Biochemist: The target is a Nif11-type protein from Cyanophyceae: MTELATQIPTSTVISMLLAINEENYSEFKKLELEFAENYGLETWEDVFNFRVMPALSKANTQWLLIQKCSKGYTVKEMA

The starting nanobody is: QVQLVESGGGMVQPGGSLRLSCAASGFTVSGYLMSWVRRAPGKGPEWVSYIVPYNGLALYADSVKGRFTISRDNAKNTLYLQMNSLKPEDTALYYCARIRMADMTADYWGQGTQVTVSS

The predicted pose of the binder on its target:
């Protein structure tokens, strides 16, 4: 019920794609955080994997992941 | 239910090779950001490699670049790590993990497979 009541505007996805294409990580992070705040992390993960990522060129994909990986991450439940 | 099961570890001399496997169930491995993470004795977790959903672009930590190769077999729903030119510092418990891209955290991993490289 809750997920069916939520629709993701195409304009939101386009704004993310524009930020990535311009290599503007600050703007992308702003949009990501706003999306997660408004729709939750699970919805963001679906939109990212199934709408944003497939629309990226290989060059934009590589750039984005390098930005995300250079921030590092912690595997919290392994310890 | 999501499950990841690592295998293929063992003991090997420096310069040797091993191939690790990660059998996934409960989700389609090609649709998620997947990673190999290792934990050496007395150290915290260190990510080793990951593979991008769908197009399969791979990234590597500098310490393994040129020696390790991540791949997947979508028909078997299985992730692999080919490890060549192994060094004693590669000794660790190796996990495969599914990465949540919003915050780059692992939300699922297996119990790991031990790799021991000793002279």
């Amino acid at each position: 019920m809750t997920e069916l009541a939520t629709q993701i505007p195409t304009s939101t996805v386009i704004s993310m794609l524009l930020a990535i294409n311009e290599e503007n990580y600050s703007e992308f992070k702003k949009l990501e955080l706003e999306f997660a705040e408004n729709y939750g992390l699970e919805t963001w993960e679906d939109v990212f994997n199934f709408r944003v990522m497939p629309a990226l060129s290989k060059a934009n994909t590589q750039w984005l992941l390098i930005q995300k990986c250079s921030k590092g991450y912690t595997v919290k439940e392994m310890a | 239910q999501v499950q990841l099961v690592e295998s293929g570890g063992g003991m090997v001399q420096p310069g040797g090779s091993l191939r690790l496997s990660c059998a996934a169930s409960g989700f389609t491995v090609s649709g998620y950001l997947m990673s190999w993470v290792r934990r050496a004795p007395g150290k915290g977790p260190e990510w080793v490699s990951y593979i991008v959903p769908y197009n399969g672009l791979a990234l590597y930590a500098d310490s393994v670049k040129g020696r390790f190769t991540i791949s997947r077999d979508n028909a078997k729903n299985t992730l692999y790590l080919q490890m060549n030119s192994l060094k004693p510092e590669d000794t660790a418990l190796y996990y495969c993990a599914r990465i949540r891209m919003a915050d780059m955290t692992a939300d699922y991993w297996g119990q790991g497979t031990q790799v021991t490289v000793s002279s």

Structural biologist: Every structure and binding outcome here is computed rather than measured.

Biochemist: Tell me whether the nanobody variant with p.Ala102Arg and p.Met104Tyr, numbered sequentially along the chain, gains or loses affinity.

Structural biologist: Both swaps are in CDR3, whose contacts are unknown because the starting design has no reliable placement on the target. The variant loses predicted affinity. Its placement is also uncertain, so I can't say why.

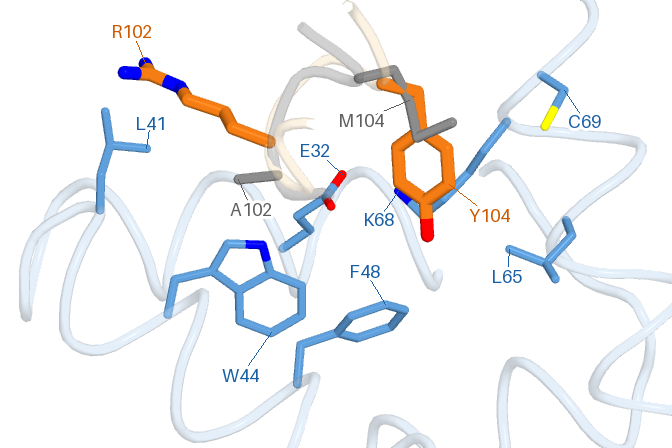
The p.Ala102Arg and p.Met104Tyr swaps, with old side chains gray, new ones orange, and target residues including Trp44, Phe48 and Lys68 blue. Here and below, any dashes link polar atoms that lie close in one sampled model; the discussion ignores those that don't recur across predictions.

Biochemist: What's the effect of p.Val52Lys with p.Met101Phe on binding?

Structural biologist: These sit in CDR2 and CDR3, with no established partners. Negative, by prediction. The added charge and aromatic ring bring no convincing pose to interpret.

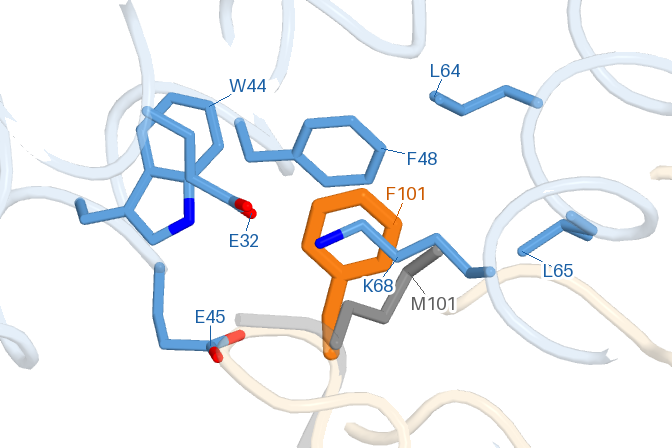
The p.Met101Phe swap with target Trp44, Glu45, Phe48 and Leu65.

Biochemist: What is the net effect of p.Ser35Trp with p.Met101Leu?

Structural biologist: Neither Ser35 in CDR1 nor Met101 in CDR3 has dependable contacts. A net loss in binding is predicted. The complex stays unresolved, leaving the cause open.

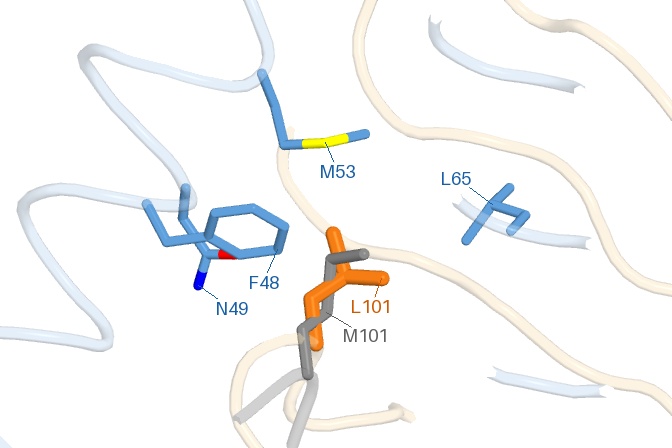
The p.Met101Leu swap with target Phe48, Met53 and Leu65.

Biochemist: Does the variant with p.Pro53Gly and p.Leu59Val gain or lose affinity?

Structural biologist: Both are CDR2 residues with unknown partners. Neither; predicted affinity is about unchanged. A looser backbone and a shorter side chain don't settle the pose, and the starting design remains the parent for the next swaps.

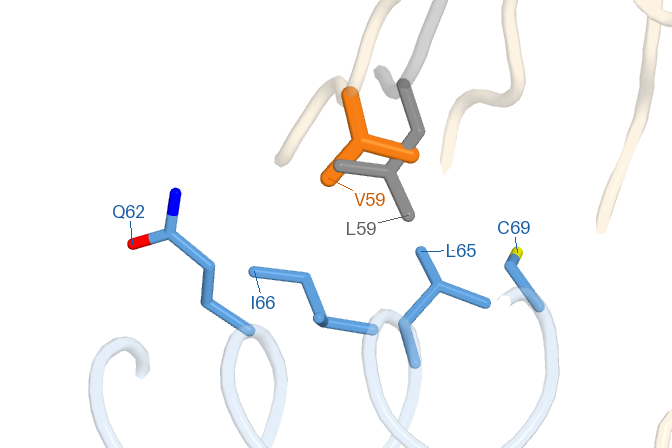
The p.Leu59Val swap with target Leu65, Ile66 and Cys69.

Biochemist: What's the effect of p.Gly31Asn with p.Met101Ile?

Structural biologist: Gly31 in CDR1 and Met101 in CDR3 have no contacts I can trust. Positive, by prediction, so this becomes the parent. A credible pose now appears, with Asn31 against target Phe50. The binder's Ile101 nestles among target Phe48, Met53 and Leu65, while its backbone hydrogen-bonds to target Glu45 and Lys68. A branched hydrocarbon plausibly suits that greasy patch, though either swap could be responsible.

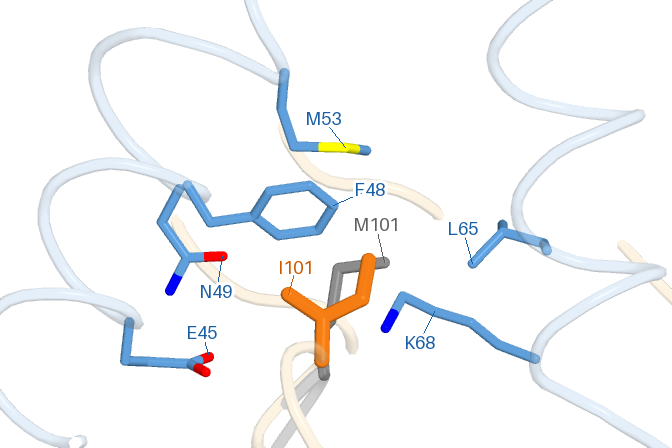
The p.Met101Ile swap with target Glu45, Phe48, Met53, Leu65 and Lys68.

Biochemist: What is the net effect when that parent takes p.Tyr50Trp and p.Val52Gln?

Structural biologist: In CDR2, Tyr50 rests on target Cys69, and Val52 on target Thr61 and Leu65. A net loss in modelled binding. The pose becomes uncertain; perhaps the larger side chains fit poorly against that helix.

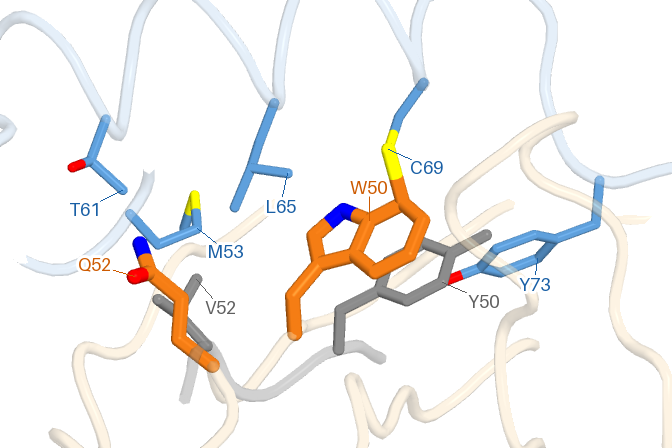
The p.Tyr50Trp and p.Val52Gln swaps with target Thr61, Leu65 and Cys69.

Biochemist: Tell me whether p.Asn31Ile with p.Tyr50Thr gains or loses affinity.

Structural biologist: The parent's Asn31 meets target Phe50, and its Tyr50 meets target Cys69. The variant loses predicted affinity. It can't be placed reliably, and disturbing either contact might be the reason.

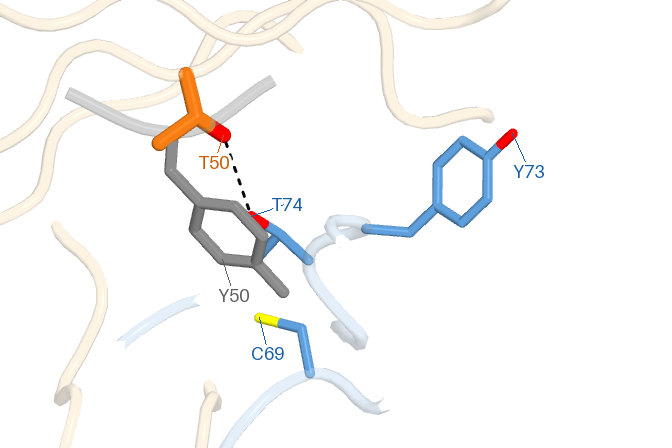
The p.Tyr50Thr swap with target Cys69, Tyr73 and Thr74.

Biochemist: What's the effect of p.Tyr50Pro with p.Asn55Ser?

Structural biologist: Within CDR2, Tyr50 touches target Cys69 and Asn55 touches target Lys58. Neutral, as computed, so the parent stays. Pro50 reaches target Cys69 and Tyr73, while Ser55 only grazes target Thr61 and Met78. The binder's Trp47 gains a backbone hydrogen bond to target Tyr73, and its Leu59 meets target Ile66 and Cys69. Packing lost elsewhere, on target Thr61 and Leu65, may offset those gains.

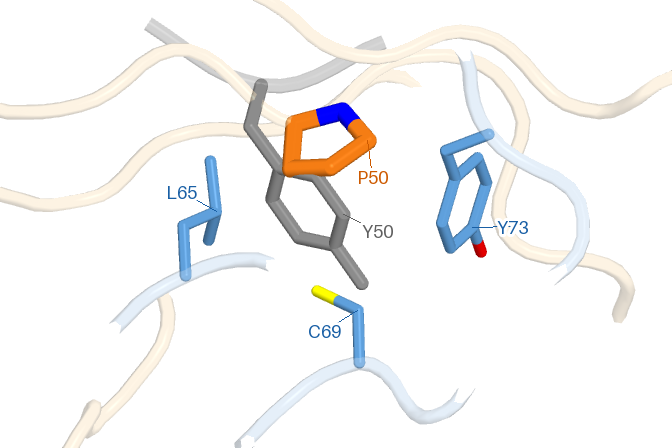
The p.Tyr50Pro swap with target Leu65, Cys69 and Tyr73.

Biochemist: What is the net effect of p.Asn55Thr with p.Leu57Ala?

Structural biologist: Asn55 lies against target Lys58, and its CDR2 neighbour Leu57 against target Thr61 and Glu77. A net loss in predicted binding. No trustworthy pose remains, possibly because this parent depends on some of that packing.

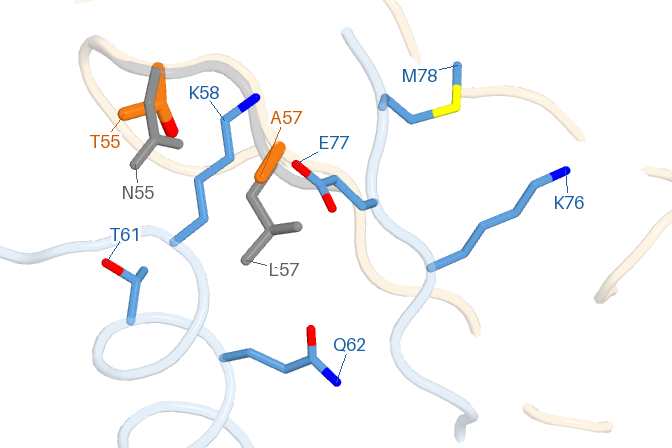
The p.Asn55Thr and p.Leu57Ala swaps laid onto the parent's pose, with target Lys58, Thr61 and Glu77.

Biochemist: Does p.Ala58Thr with p.Ile101Met gain or lose affinity?

Structural biologist: Ala58 in CDR2 shares a backbone hydrogen bond with target Lys76 and touches target Met78; Ile101 sits on target Phe48, Met53 and Leu65. Neither; expected affinity is about the same, and the parent is kept. The pose shifts, and Thr58 has no steady partner, but framework Trp109 picks up target Glu77 and Met78. The binder's Met101 packs against target Phe48 and Lys68 and keeps both backbone hydrogen bonds, suggesting that they don't require isoleucine.

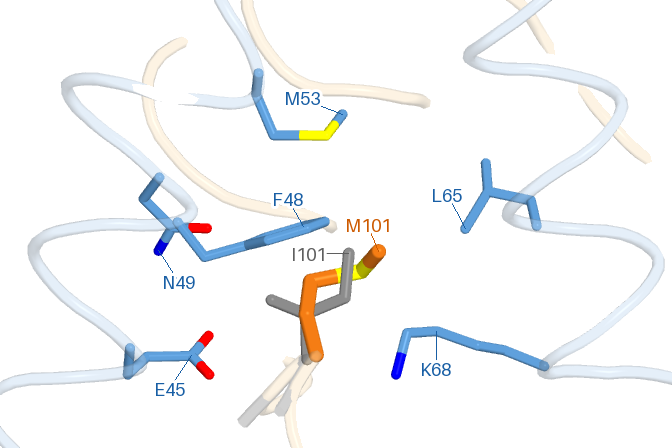
The p.Ile101Met swap with target Glu45, Phe48 and Lys68.

Biochemist: What do p.Pro53Gly and p.Ala106Pro do to binding?

Structural biologist: The binder's Pro53 touches target Met53, while Ala106 in CDR3 has no consistent contact. Positive, and strongly so in the prediction; this is the new parent. Gly53 has no steady partner and Pro106 just brushes target Met78, but the pose shifts. Framework Val37 meets target Met78, and framework Arg39 forms a salt bridge with target Glu77. The binder's Val52 reaches target Met53, as its Tyr54 leaves that residue and target Asn49. Glycine frees a backbone and proline restricts it, so the pair may act by reshaping the loops.

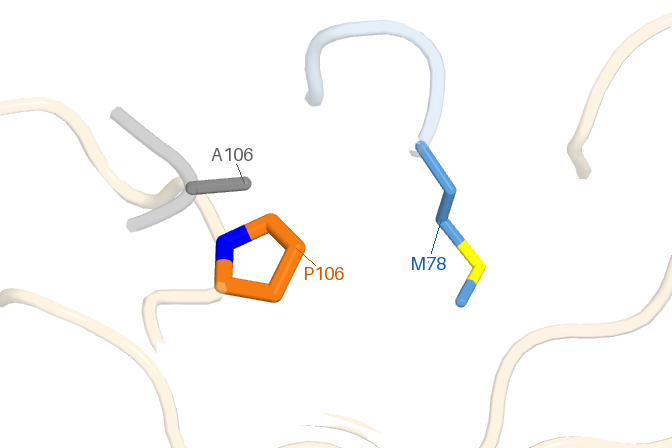
The p.Ala106Pro swap with target Met78.

Biochemist: What is the net effect of altering this parent with p.Val52Glu and p.Leu57Asn?

Structural biologist: Val52 contacts target Met53 and Thr61, and Leu57 contacts target Thr61 and Gln62. A large net loss in predicted binding. The pose is no longer reliable. Burying a charge beside methionine could be costly, though the asparagine may contribute too.

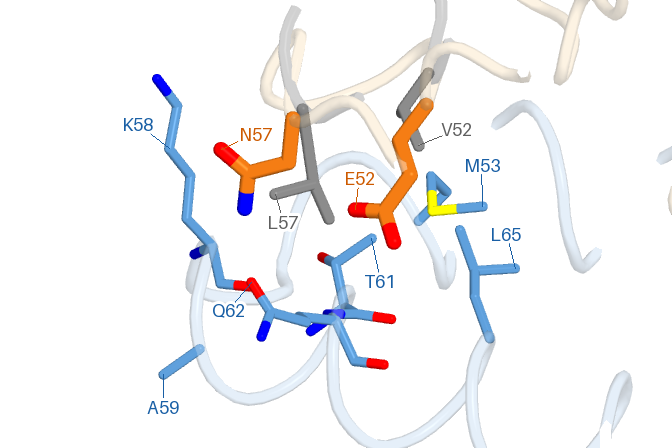
The p.Val52Glu and p.Leu57Asn swaps laid onto the parent's pose, with target Met53, Thr61 and Gln62.

Biochemist: Tell me whether p.Leu57Ala with p.Thr105Glu gains or loses affinity.

Structural biologist: Leu57 still lies on target Thr61 and Gln62, and Thr105 in CDR3 touches target Lys76. It gains predicted affinity and becomes the parent. Glu105 packs along target Val75 and Lys76 and hydrogen-bonds to that lysine's backbone. Ala57 keeps target Thr61, and the backbone of binder Ala58 bonds to target Gln62. The binder's Val52 adds target Leu65, and framework Pro45 adds target Met78. Glutamate's reach may secure the target loop while alanine lets CDR2 settle closer. The same alanine was in a losing variant earlier, so its companion swap or the pose probably matters.

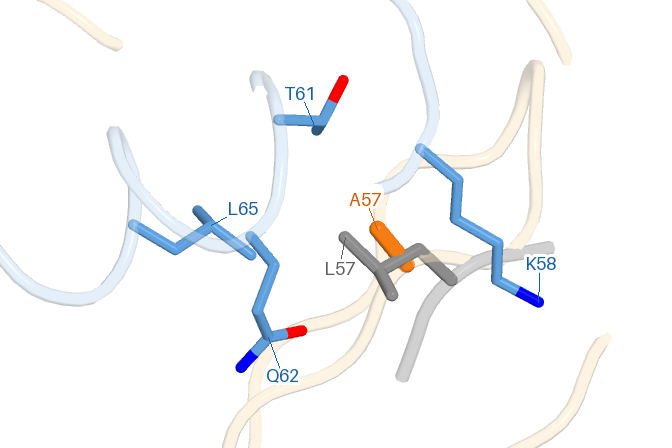
The p.Leu57Ala swap with target Thr61, Gln62 and Leu65.

Biochemist: What's the effect of p.Leu59Phe with p.Ile99Leu?

Structural biologist: Leu59 sits against target Leu65, Ile66 and Cys69, whereas Ile99 in CDR3 hardly reaches target Glu45. Negative, by a wide predicted margin. The variant has no dependable placement. A rigid ring may crowd the helix, or the altered branching may disturb CDR3.

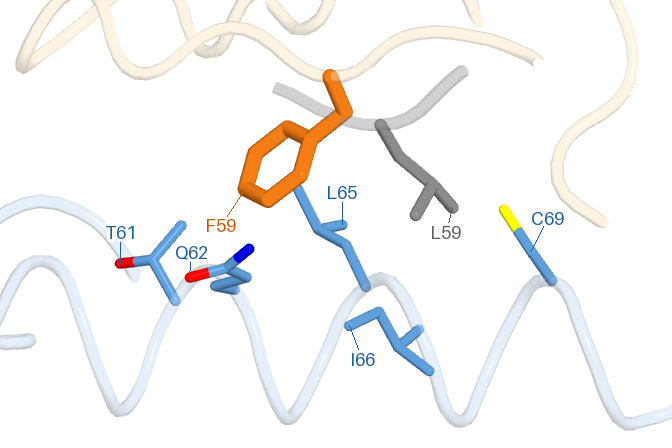
The p.Leu59Phe swap with target Leu65, Ile66 and Cys69.

Biochemist: What is the net effect of p.Asn31Glu with p.Glu105Thr?

Structural biologist: Asn31 rests on target Phe50, and Glu105 holds target Val75 and Lys76. A large net loss in computed binding. Glu31 still touches target Phe50, but Thr105 retains only the packing on target Lys76, without the hydrogen bond. Contacts elsewhere with target Trp44, Leu65 and Met78 also go. Both a charge beside the aromatic ring and a looser hold on the loop could hurt.

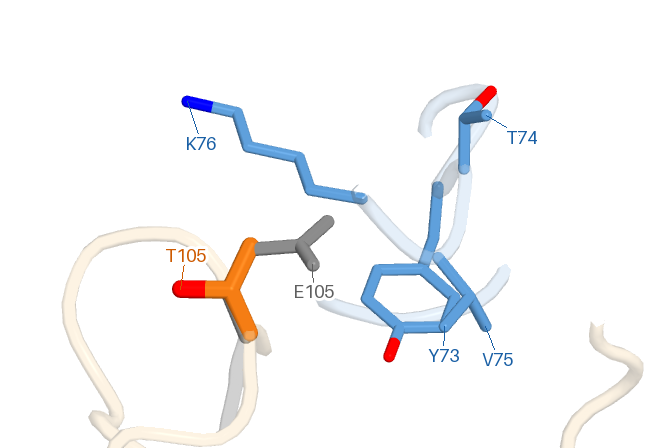
The p.Glu105Thr swap with target Val75 and Lys76.

Biochemist: Does p.Val52Asn with p.Glu105Thr gain or lose affinity?

Structural biologist: Val52 touches target Met53, Thr61 and Leu65, and Glu105 again holds target Val75 and Lys76. Neither; predicted affinity is about unchanged, and the parent stands. Thr105 merely skims target Thr74, but Asn52 keeps target Met53 and Thr61 and hydrogen-bonds to the latter. The binder's Asn55 also bonds to the backbone of target Leu56. These bonds may compensate for losing glutamate, or the previous variant's drop may owe more to its Glu31.

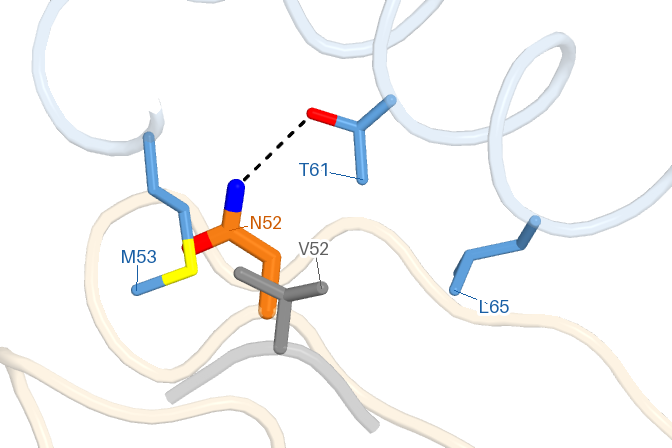
The p.Val52Asn swap with target Met53, Thr61 and Leu65.

Biochemist: Which design comes out best overall?

Structural biologist: The one carrying p.Gly31Asn, p.Pro53Gly, p.Leu57Ala, p.Met101Ile, p.Thr105Glu and p.Ala106Pro. It has a confidently modelled interface and is predicted to bind far better than the start: QVQLVESGGGMVQPGGSLRLSCAASGFTVSNYLMSWVRRAPGKGPEWVSYIVGYNGAALYADSVKGRFTISRDNAKNTLYLQMNSLKPEDTALYYCARIRIADMEPDYWGQGTQVTVSS

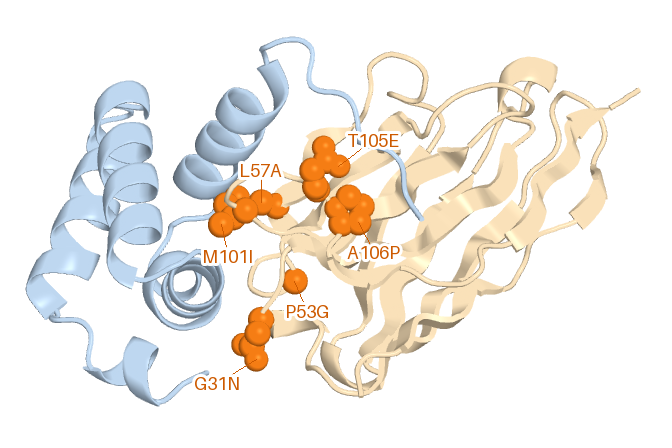
The whole final complex, with the target pale blue, the binder pale orange, and side chains that differ from the start as orange spheres.

Biochemist: What does this target want from a binder?

Structural biologist: The swaps came in pairs, so individual preferences are inferences. The predictions favor hydrophobic packing on the target's helices, supported by hydrogen bonds. In CDR3, Ile101 meets target Trp44 and Phe48, with methionine apparently tolerated, and the binder's backbone at 101 and 102 bonds to target Glu45 and Lys68. CDR1 offers an uncharged Asn31 to target Phe50. In CDR2, they favor compact valine or asparagine at 52 and alanine at 57 against target Thr61, and leucine at 59 against target Leu65, Ile66 and Cys69.

They also favor covering the target's terminal loop. The binder's Gly53 and Pro106 together seem to set up that pose, its Glu105 bonds to the backbone of target Lys76, and its Val37, Pro45, Trp47, Pro106 and Trp109 supply nonpolar surface around target Val75 and Met78.

The swaps to avoid are those seen only in variants with weaker predicted binding, especially long polar or charged residues at binder position 52, glutamate or isoleucine at 31, and phenylalanine at 59 or 101.